The target is a PRC-barrel domain-containing protein from the TACK group of archaea, possibly a single domain of it. Its site spans strands, adjoining loops and a helix residue, and presents acidic, basic and nonpolar side chains. The binder is an antibody Fv.

Target sequence: MARKISELYEMQVYTSDGQYLGITEDFVFDDVEGKLAALVVSTGRRGEKRTIPYDAVKACKDIYIVQV

Starting heavy and light chains: VH: QVQLQQSGPRLVRPSQTLSLTCAISGDSVSRSMIIWSWIRQSPSRGLEWLGRTRYKNSWINDYAVSVKSRITVNPDTSRNQFTLQLNSVTPEDTALYYCARSPKPGKRGPAEDFDYWGQGTLVTVSS VL: QSALTQPASVSGSPGQSITISCTGTSSDINPDGGFNWYQQHPDKAPKVLLYEDSKRESGVSSRFSGSKSGNTASLTISGLQAEDQADYHCSSATKNGQVVFGGGTKLTVL

Predicted structure:
């Protein structure tokens, strides 16, 4: 089922082994391939960020699960 | 650099509406995961959080219980600012008013901390 | 009336260490929220010193440190200096997400 990108902002991000990484702040879109290329995760309250390639995403329902 | 510039009248008569504006530079009022608040300070009450607005899919506002019936915080994306409106003021609303910014904490994150503040506006409520 | 209680004043001499306490009620304060600390000089806006109990804001001297035990937070200033003379405010959140401040502590450097 398709979801609006706006529904994917501020989602919690966990690793597949259960470590909390942070929340989604932004996304990288590949306009040539027409797909999400990465998610930008806010990992702290002072601009700390981690960019995770979208192919590392294992699940996205109520939270993101990533294999990193 | 993020700067918050306040404006508005400094004298308001009892029963009228206090209105203040906080103009934002170096950031966006609608930026994801940022919270915009009004806080006031008086000798009798110290620092007092009044309310906040933030954007997630739509505008979300929360107000302090003590002023909830009289307060509105309005974001304005076209002017990149947010306003405080406090209705039916009394002399007890005389205070130094600040706008402030807070990064949104994650789920189960810590209490909001205010990393940028406006310059302050002393508002006197008297006849 | 504040849900967070601070002493009204504290004093110390240059070079000493002082501690300012901030105690919340366990029924109102979100135990997961942590505590923030602000310094305020006369006629200036508050400036955040510490957030999440003990994390120091960029540019804040390592002389400022924080800790938390239960519902009591502590701000410690070591190597006290004249410019530390200011008001100090603690802040946290209620379980309903309301922001609360302590009543403030005036620090005098003698």
């Amino acid at each position: 089922m398709a979801r609006k990108i706006s529904e994917l902002y501020e989602m919690q991000v966990y690793t597949s082994d259960g470590q909390y990484l942070g929340i989604t702040e932004d996304f990288v879109f590949d306009d040539v391939e027409g797909k999400l290329a990465a998610l930008v995760v806010s990992t702290g309250r002072r601009g700390e960020k981690r960019t995770i390639p979208y192919d590392a995403v294992k699940a996205c329902k109520d939270i993101y699960i990533v294999q990193v | 650099q993020v700067q918050l510039q306040q404006s508005g009248p400094r004298l308001v008569r009892p029963s009228q509406t206090l209105s203040l504006t906080c103009a934002i530079s170096g950031d966006s009022v609608s930026r994801s995961m940022i919270i915009w608040s009004w806080i006031r300070q008086s000798p009798s009450r110290g620092l007092e959080w009044l309310g906040r607005t933030r954007y997630k899919n739509s505008w979300i506002n929360d107000y302090a219980v003590s002023v909830k019936s009289r307060i509105t915080v309005n974001p304005d994306t076209s002017r990149n600012q947010f306003t405080l409106q406090l209705n039916s003021v009394t002399p007890e609303d005389t205070a130094l008013y600040y706008c402030a910014r807070s990064p949104k904490p994650g789920k189960r994150g810590p209490a909001e901390d205010f990393d940028y503040w406006g310059q302050g506006t002393l508002v006197t409520v008297s006849s | 009336q504040s849900a967070l209680t601070q002493p009204a004043s504290v004093s110390g001499s240059p070079g000493q260490s002082i501690t300012i306490s901030c105690t919340g009620t366990s029924s109102d304060i979100n135990p997961d929220g942590g505590f923030n600390w602000y310094q305020q000089h006369p006629d200036k806006a508050p400036k955040v010193l510490l957030y999440e109990d003990s994390k120091r804001e960029s540019g804040v001297s390592s002389r400022f440190s924080g800790s938390k035990s239960g519902n009591t937070a502590s701000l410690t200033i070591s190597g006290l200096q004249a410019e530390d003379q200011a008001d100090y405010h603690c802040s946290s959140a209620t379980k309903n997400g309301q922001v609360v401040f302590g009543g403030g502590t005036k620090l005098t450097v003698l």

Residues are numbered sequentially along each chain, not by an antibody scheme. All structures and binding outcomes are computational estimates, and none has been measured.

In the starting model, heavy M33 lies against target E10, I23 and E25, while heavy R54 forms a salt bridge with target E10. Heavy D113 pairs with target R45 and R46, and light Y51, E52 and E57 gather around the same arginines.

## Design 1: heavy P103E

With heavy P103E in CDR-H3, predicted affinity decreases relative to the starting design, which remains the current lead. The proline rests against target R45. Glutamate might seem a natural partner for that arginine, but the variant cannot be placed reliably, so contacts do not explain the loss.

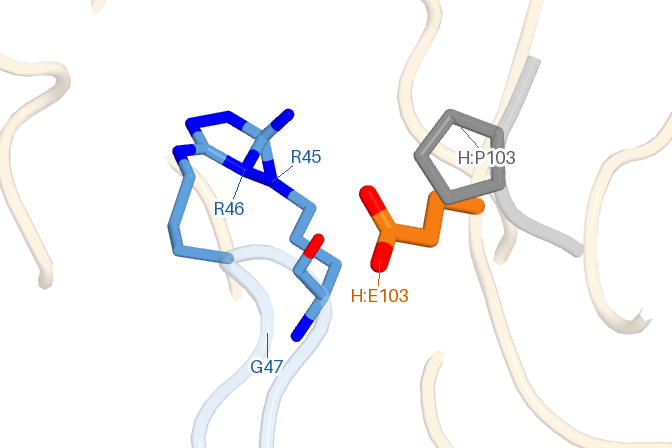
Heavy P103E is shown near target R45, R46 and G47, with the old side chain gray, the new one orange and target residues blue. Each close-up shows one of several predicted models, with close polar atoms joined by dashes; only those that persist from model to model count as bonds in the text.

## Design 2: heavy P110G

The heavy P110G variant is predicted to bind less strongly than the current lead. This CDR-H3 proline only grazes target R45, and the glycine's position is uncertain. Exchanging the most constrained residue for the most flexible may loosen the loop.

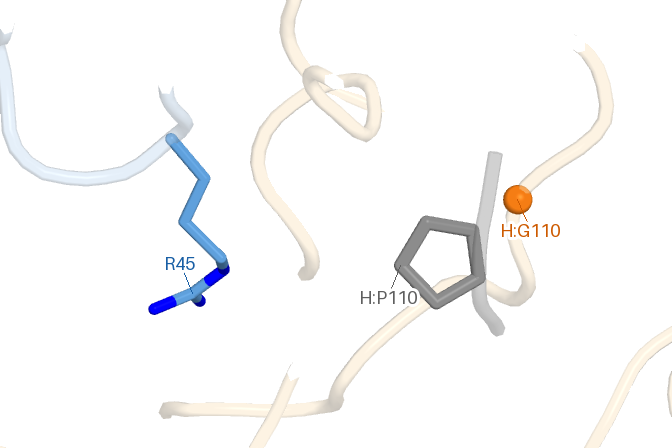
Heavy P110G is shown beside target R45.

## Design 3: heavy S32R + G106T

In comparison to the current lead, the binder carrying heavy S32R + G106T shows a large gain in predicted affinity. In CDR-H1, heavy S32 hardly reaches target E10, whereas arginine lies against target Y9. In CDR-H3, heavy G106 has no stable contact, whereas threonine makes a backbone hydrogen bond to target Y20 and fits against target I23, S42 and G44. Heavy P105 also gains contact with target R45. Both larger side chains plausibly cover unused surface, though their contributions cannot be separated. Both are carried forward.

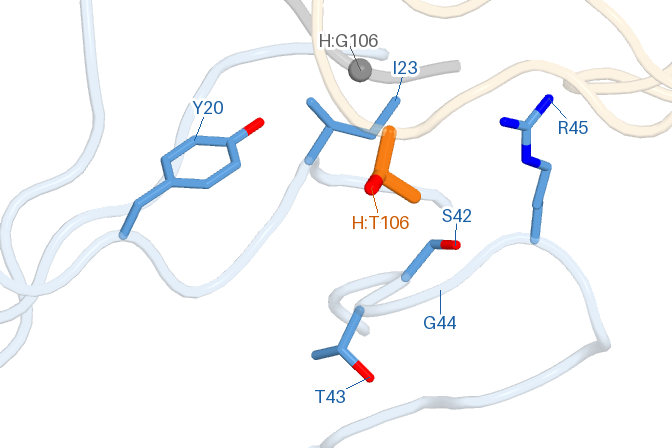
Heavy G106T is shown among target Y20, I23, S42 and G44.

## Design 4: heavy K56R + K104R

Here heavy K56R + K104R sharply lowers predicted binding. Both lysines touch target E10. In CDR-H2, heavy R56 keeps that contact and adds a salt bridge, but in CDR-H3, heavy R104 leaves it and only brushes target R45. Heavy P105 also loses target R45. Disturbance of CDR-H3 may outweigh the new ion pair, even though both replacements conserve charge.

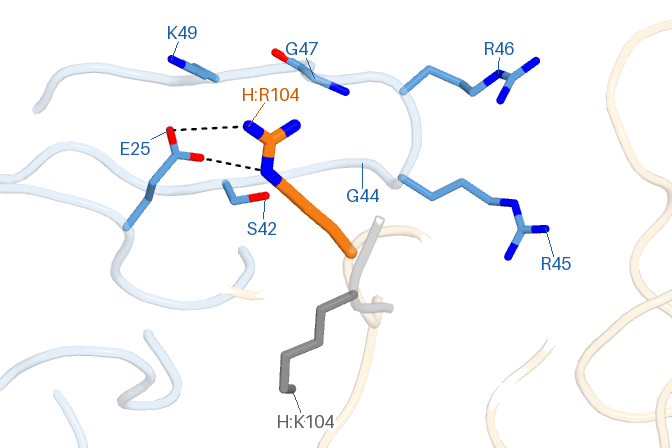
Heavy K104R is shown with target E25, S42, R45 and R46.

## Design 5: heavy R32G + P105T

As for heavy R32G + P105T, the binder is expected to end up binding far worse. In the current lead, heavy R32 meets target Y9 and heavy P105 meets target R45. The variant has no dependable modelled arrangement, so removal of the arginine side chain and relaxation of CDR-H3 are only possible causes.

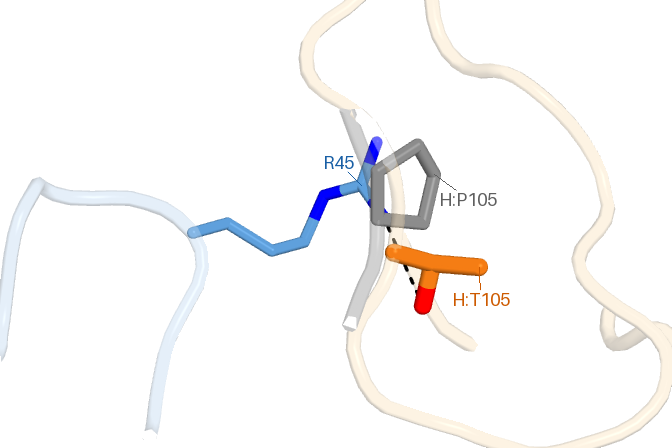
Heavy P105T is shown beside target R45.

## Design 6: heavy R54T + K104R

With heavy R54T + K104R, computed affinity falls far below that of the current lead. Threonine gives up the salt bridge from CDR-H2 to target E10 and finds no lasting partner. Heavy R104 and R32 now pair with that glutamate, but heavy N57 loses its hydrogen bond to the target S6 backbone, and heavy D113 and light Y51 lose packing against target R45. Other arginines apparently cannot simply stand in for heavy R54.

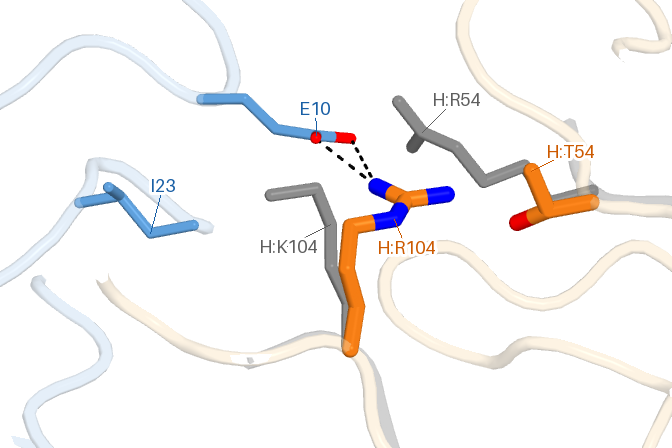
Heavy R54T + K104R is shown with target E10 and I23.

## Design 7: heavy K107W

The heavy K107W variant is modelled as binding less strongly than the current lead. The CDR-H3 lysine rests on target Y20. Tryptophan keeps that contact, reaches target Q12 and makes a backbone hydrogen bond to target Y20, while heavy S102 gains a hydrogen bond to target R45. However, heavy T106 loses its bond to target Y20 and its contact with target S42, and heavy A111 loses its backbone bond to target R45. The bulky ring seems to gain contacts at its neighbours' expense.

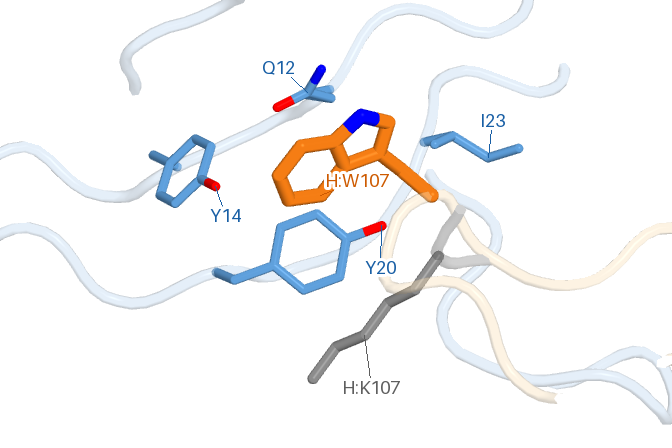
Heavy K107W is shown with target Q12, Y14, Y20 and I23.

## Design 8: heavy P103N + T106S

Compared with the current lead, the binder carrying heavy P103N + T106S shows a loss of predicted affinity. Asparagine stays against target R45 and adds a hydrogen bond to its backbone. Serine retains the bond to target Y20 but touches target T43 in place of I23, S42 and G44. Heavy K56 gains a salt bridge to target E10, and heavy D113 loses packing against target R45. Losing threonine's methyl group may cost more than the new polar contacts return.

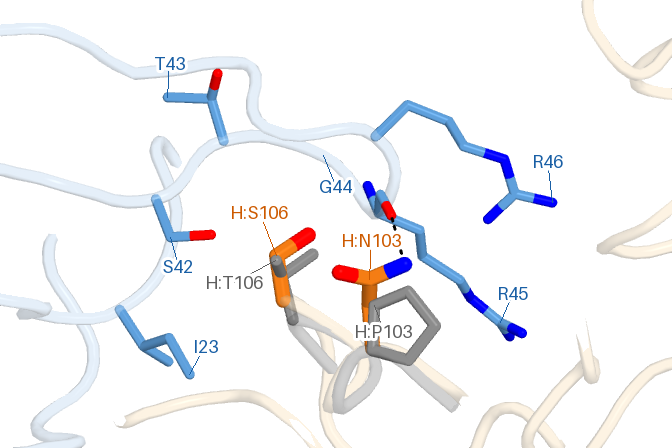
Heavy P103N + T106S is shown with target I23, S42, T43, G44 and R45.

## Design 9: heavy R54Y + N57S

Here heavy R54Y + N57S greatly lowers modelled binding. Tyrosine cannot keep the salt bridge to target E10 and makes no persistent contact. Serine only skims target S6, whose backbone the asparagine hydrogen-bonds. Heavy P105 and D113 also lose packing against target R45. On this design alone, either CDR-H2 replacement could be responsible.

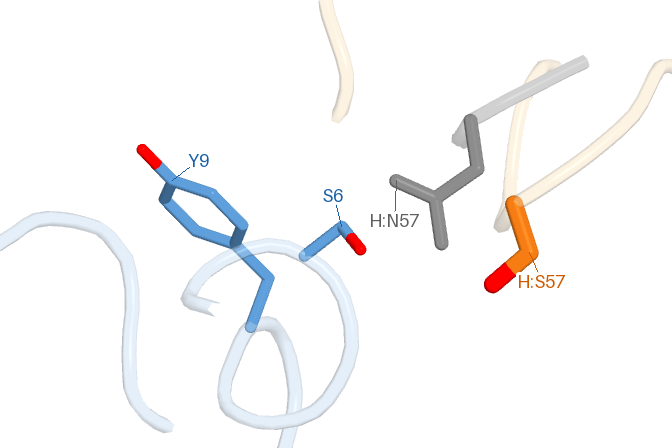
Heavy N57S is shown with target S6 and Y9.

## Design 10: heavy N57S

As for heavy N57S alone, the binder is predicted to end up binding better, and it becomes the current lead. Serine trades the backbone hydrogen bond for packing against target S6, in the helix. Heavy K56 gains contact with target Y9, although heavy D113 loses packing against target R45. The smaller side chain may let CDR-H2 settle more comfortably. This result points to heavy R54Y as the damaging replacement in design 9.

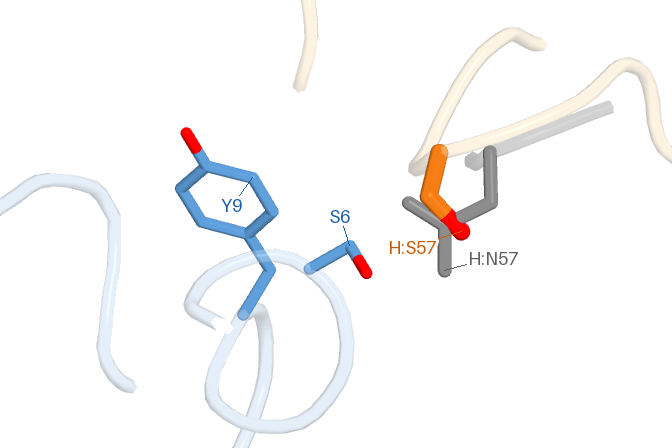
Heavy N57S is shown with target S6 and Y9.

## Design 11: heavy R32W + T106S

With heavy R32W + T106S, predicted affinity drops steeply relative to the current lead. In that lead, heavy R32 both touches target Y9 and forms a salt bridge with target D26. Tryptophan spreads over target Y9, E10, T24 and E25 but cannot supply the charge. Serine keeps target Y20 and T43 while losing S42 and G44. Heavy K104 gains a salt bridge to target E10, but heavy M33, K56 and S57 lose target E10, Y9 and S6, respectively. Broader aromatic contact apparently does not offset these losses.

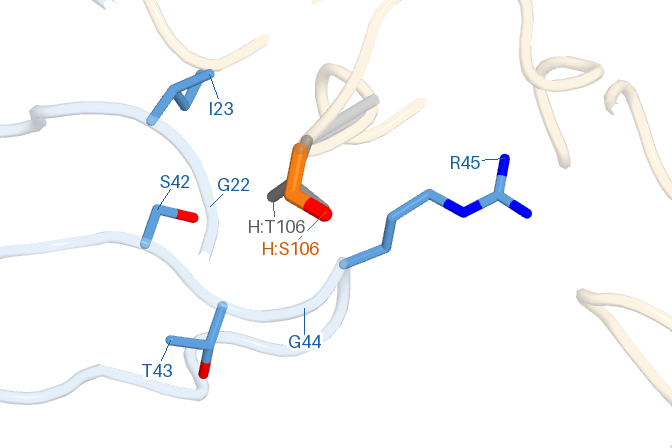
Heavy T106S is shown with target I23, S42, T43 and G44.

## Design 12: heavy T106V + D115P

The heavy T106V + D115P variant is expected to bind more strongly than the current lead, and both replacements are carried forward. Valine preserves the backbone bond to target Y20 and the contacts with target S42, T43 and G44, and adds target I23. A methyl in place of threonine's hydroxyl plausibly suits that nonpolar neighbour. Heavy P115, like the aspartate, scarcely reaches target R46, though it could influence the shape of CDR-H3. Heavy S57 and K107 lose packing against target S6 and Y20, respectively. Neither replacement can be credited alone.

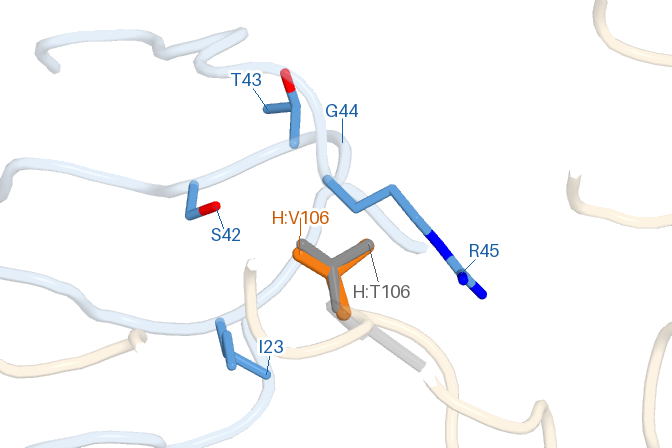
Heavy T106V is shown with target I23, S42, T43 and G44.

## Design 13: heavy R54Y + V106T

In comparison to the current lead, the binder carrying heavy R54Y + V106T shows a large loss of computed affinity. Tyrosine again forfeits the salt bridge to target E10, and threonine loses target I23. Heavy R32 no longer pairs with target D26, and heavy P105 leaves target R45. New interactions, including a salt bridge from heavy K104 to target E10, do not compensate, which fits a specific need for heavy R54.

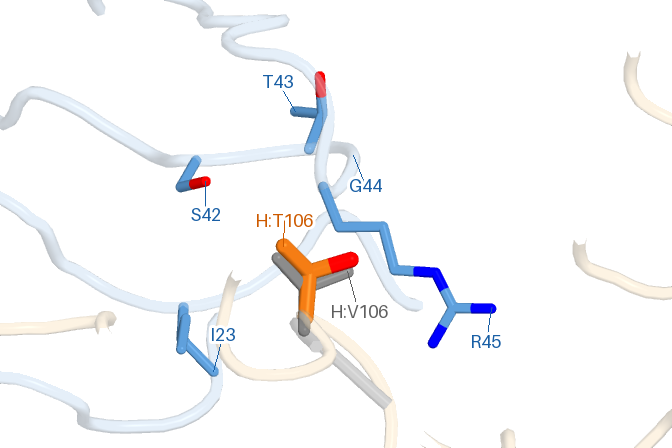
Heavy V106T is shown with target I23, S42, T43 and G44.

## Design 14: heavy M33H + K56Y

Here heavy M33H + K56Y lowers predicted binding by a wide margin. Histidine hydrogen-bonds to target E10 but lacks methionine's reach across target I23 and E25. Tyrosine only grazes target E10, whereas lysine lies against both target Y9 and E10. The salt bridges from heavy R54 to target E10 and from heavy R32 to target D26 disappear, with heavy R32 switching to target E10. The rings may fit this charged patch less readily than flexible side chains do.

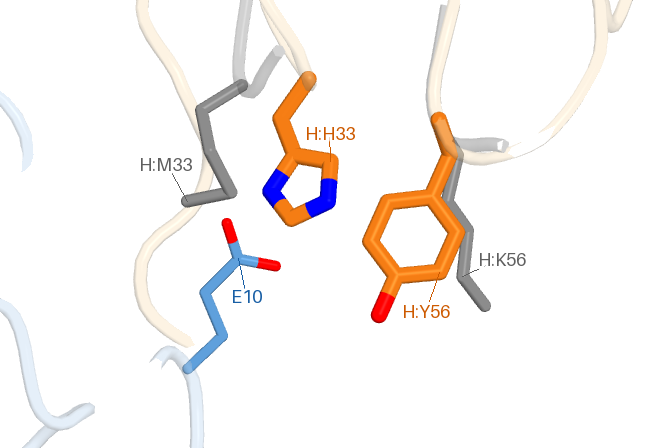
Heavy M33H + K56Y is shown near target E10, with the old binder laid onto the new pose.

## Design 15: heavy D113Y + light Y51Q

As for heavy D113Y + light Y51Q, modelled binding ends up far worse. In the current lead, heavy D113 forms salt bridges with target R45 and R46, and the framework residue light Y51 lies against both. The variant's placement is too uncertain to assign contacts, but removing both a negative charge and an aromatic surface probably leaves these arginines poorly matched.

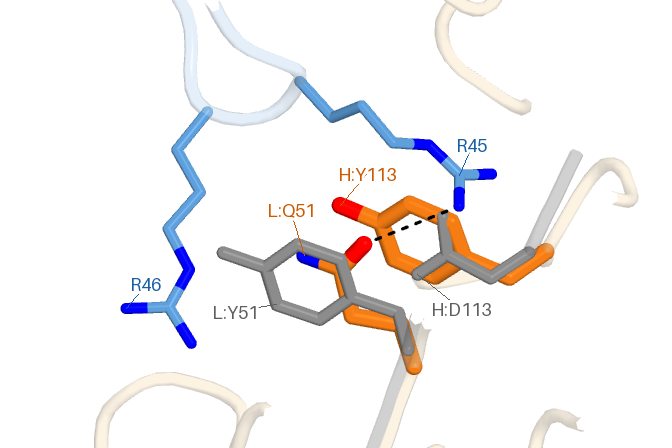
Heavy D113Y + light Y51Q is shown with target R45 and R46.

## Design 16: heavy R32S + M33R

With heavy R32S + M33R, expected affinity decreases greatly relative to the current lead. Serine hydrogen-bonds to target E10 but gives up target Y9 and D26. Heavy R33 pairs with target E10 and keeps target I23, while losing target E25. Heavy R54, K56 and K104 all lose interactions with target E10, suggesting that the relocated arginine displaces the glutamate's existing partners.

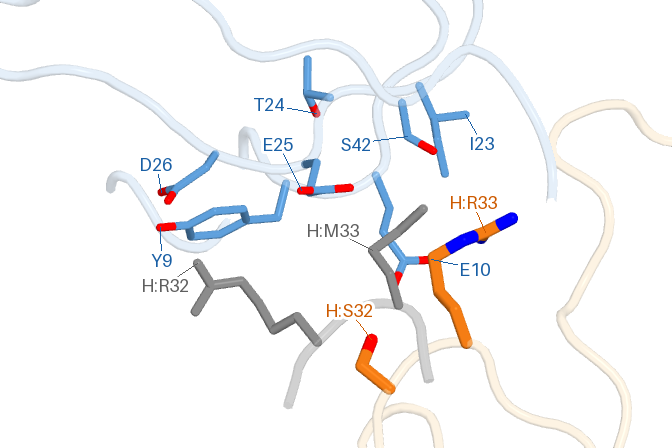
Heavy R32S + M33R is shown with target Y9, E10, I23, E25 and D26.

## Design 17: heavy M33H + S57D

The heavy M33H + S57D variant is predicted to bind much less strongly than the current lead. Histidine hydrogen-bonds to target E10 and retains target E25, but again loses target I23. Aspartate, like serine, makes only marginal contact with target S6. Heavy R32 loses its salt bridge to target D26, and heavy K104 and P105 lose target E10 and R45, respectively. Reduced nonpolar packing and added negative charge near an acidic patch may both contribute.

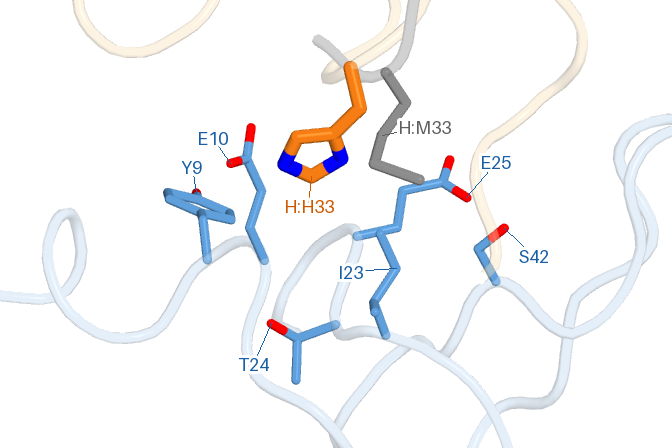
Heavy M33H is shown with target Y9, E10, I23 and E25.

## The final lead and the target's preferences

Design 12 ranks highest, with predicted binding far better than that of the start. It carries heavy S32R + N57S + G106V + D115P, and its interface is modelled with confidence.

Final heavy and light chains: VH: QVQLQQSGPRLVRPSQTLSLTCAISGDSVSRRMIIWSWIRQSPSRGLEWLGRTRYKSSWINDYAVSVKSRITVNPDTSRNQFTLQLNSVTPEDTALYYCARSPKPVKRGPAEDFPYWGQGTLVTVSS VL: QSALTQPASVSGSPGQSITISCTGTSSDINPDGGFNWYQQHPDKAPKVLLYEDSKRESGVSSRFSGSKSGNTASLTISGLQAEDQADYHCSSATKNGQVVFGGGTKLTVL

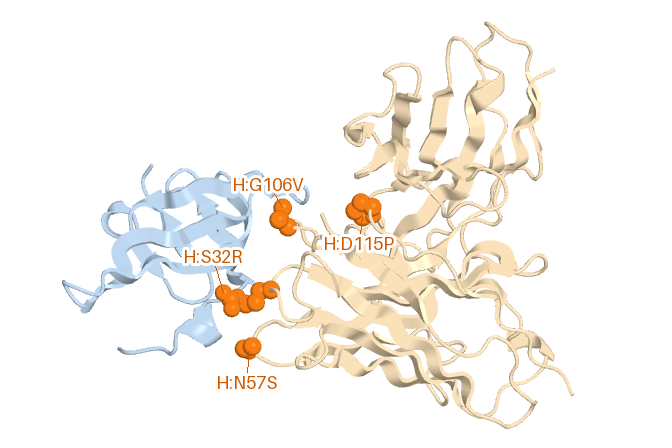
The final complex is shown with the target pale blue, the binder pale orange and side chains that differ from the start as orange spheres.

Around target Y9, E10 and D26, the predictions favour long, positive side chains in particular places: heavy R54 paired with target E10, heavy R32 spanning target Y9 and D26, and heavy K56 and K104 alongside target E10. Target I23 appears best served by nonpolar partners, heavy M33 and V106. The valine also fits against target S42 to G44 and makes a backbone hydrogen bond to target Y20. Near target S6, serine is favoured over asparagine at heavy position 57.

Around target R45 and R46, the favoured arrangement combines the acids heavy D113, light E52 and light E57 with the ring of light Y51, packing from heavy P103 and P105, and a backbone hydrogen bond from heavy A111.

The predictions argue against replacing the CDR-H3 prolines, putting tryptophan at heavy position 107, or exchanging the flexible side chains around target E10 for rings, although much of this evidence comes from paired replacements. They favour added contact that leaves the main interactions intact over new hydrogen bonds or salt bridges that displace them.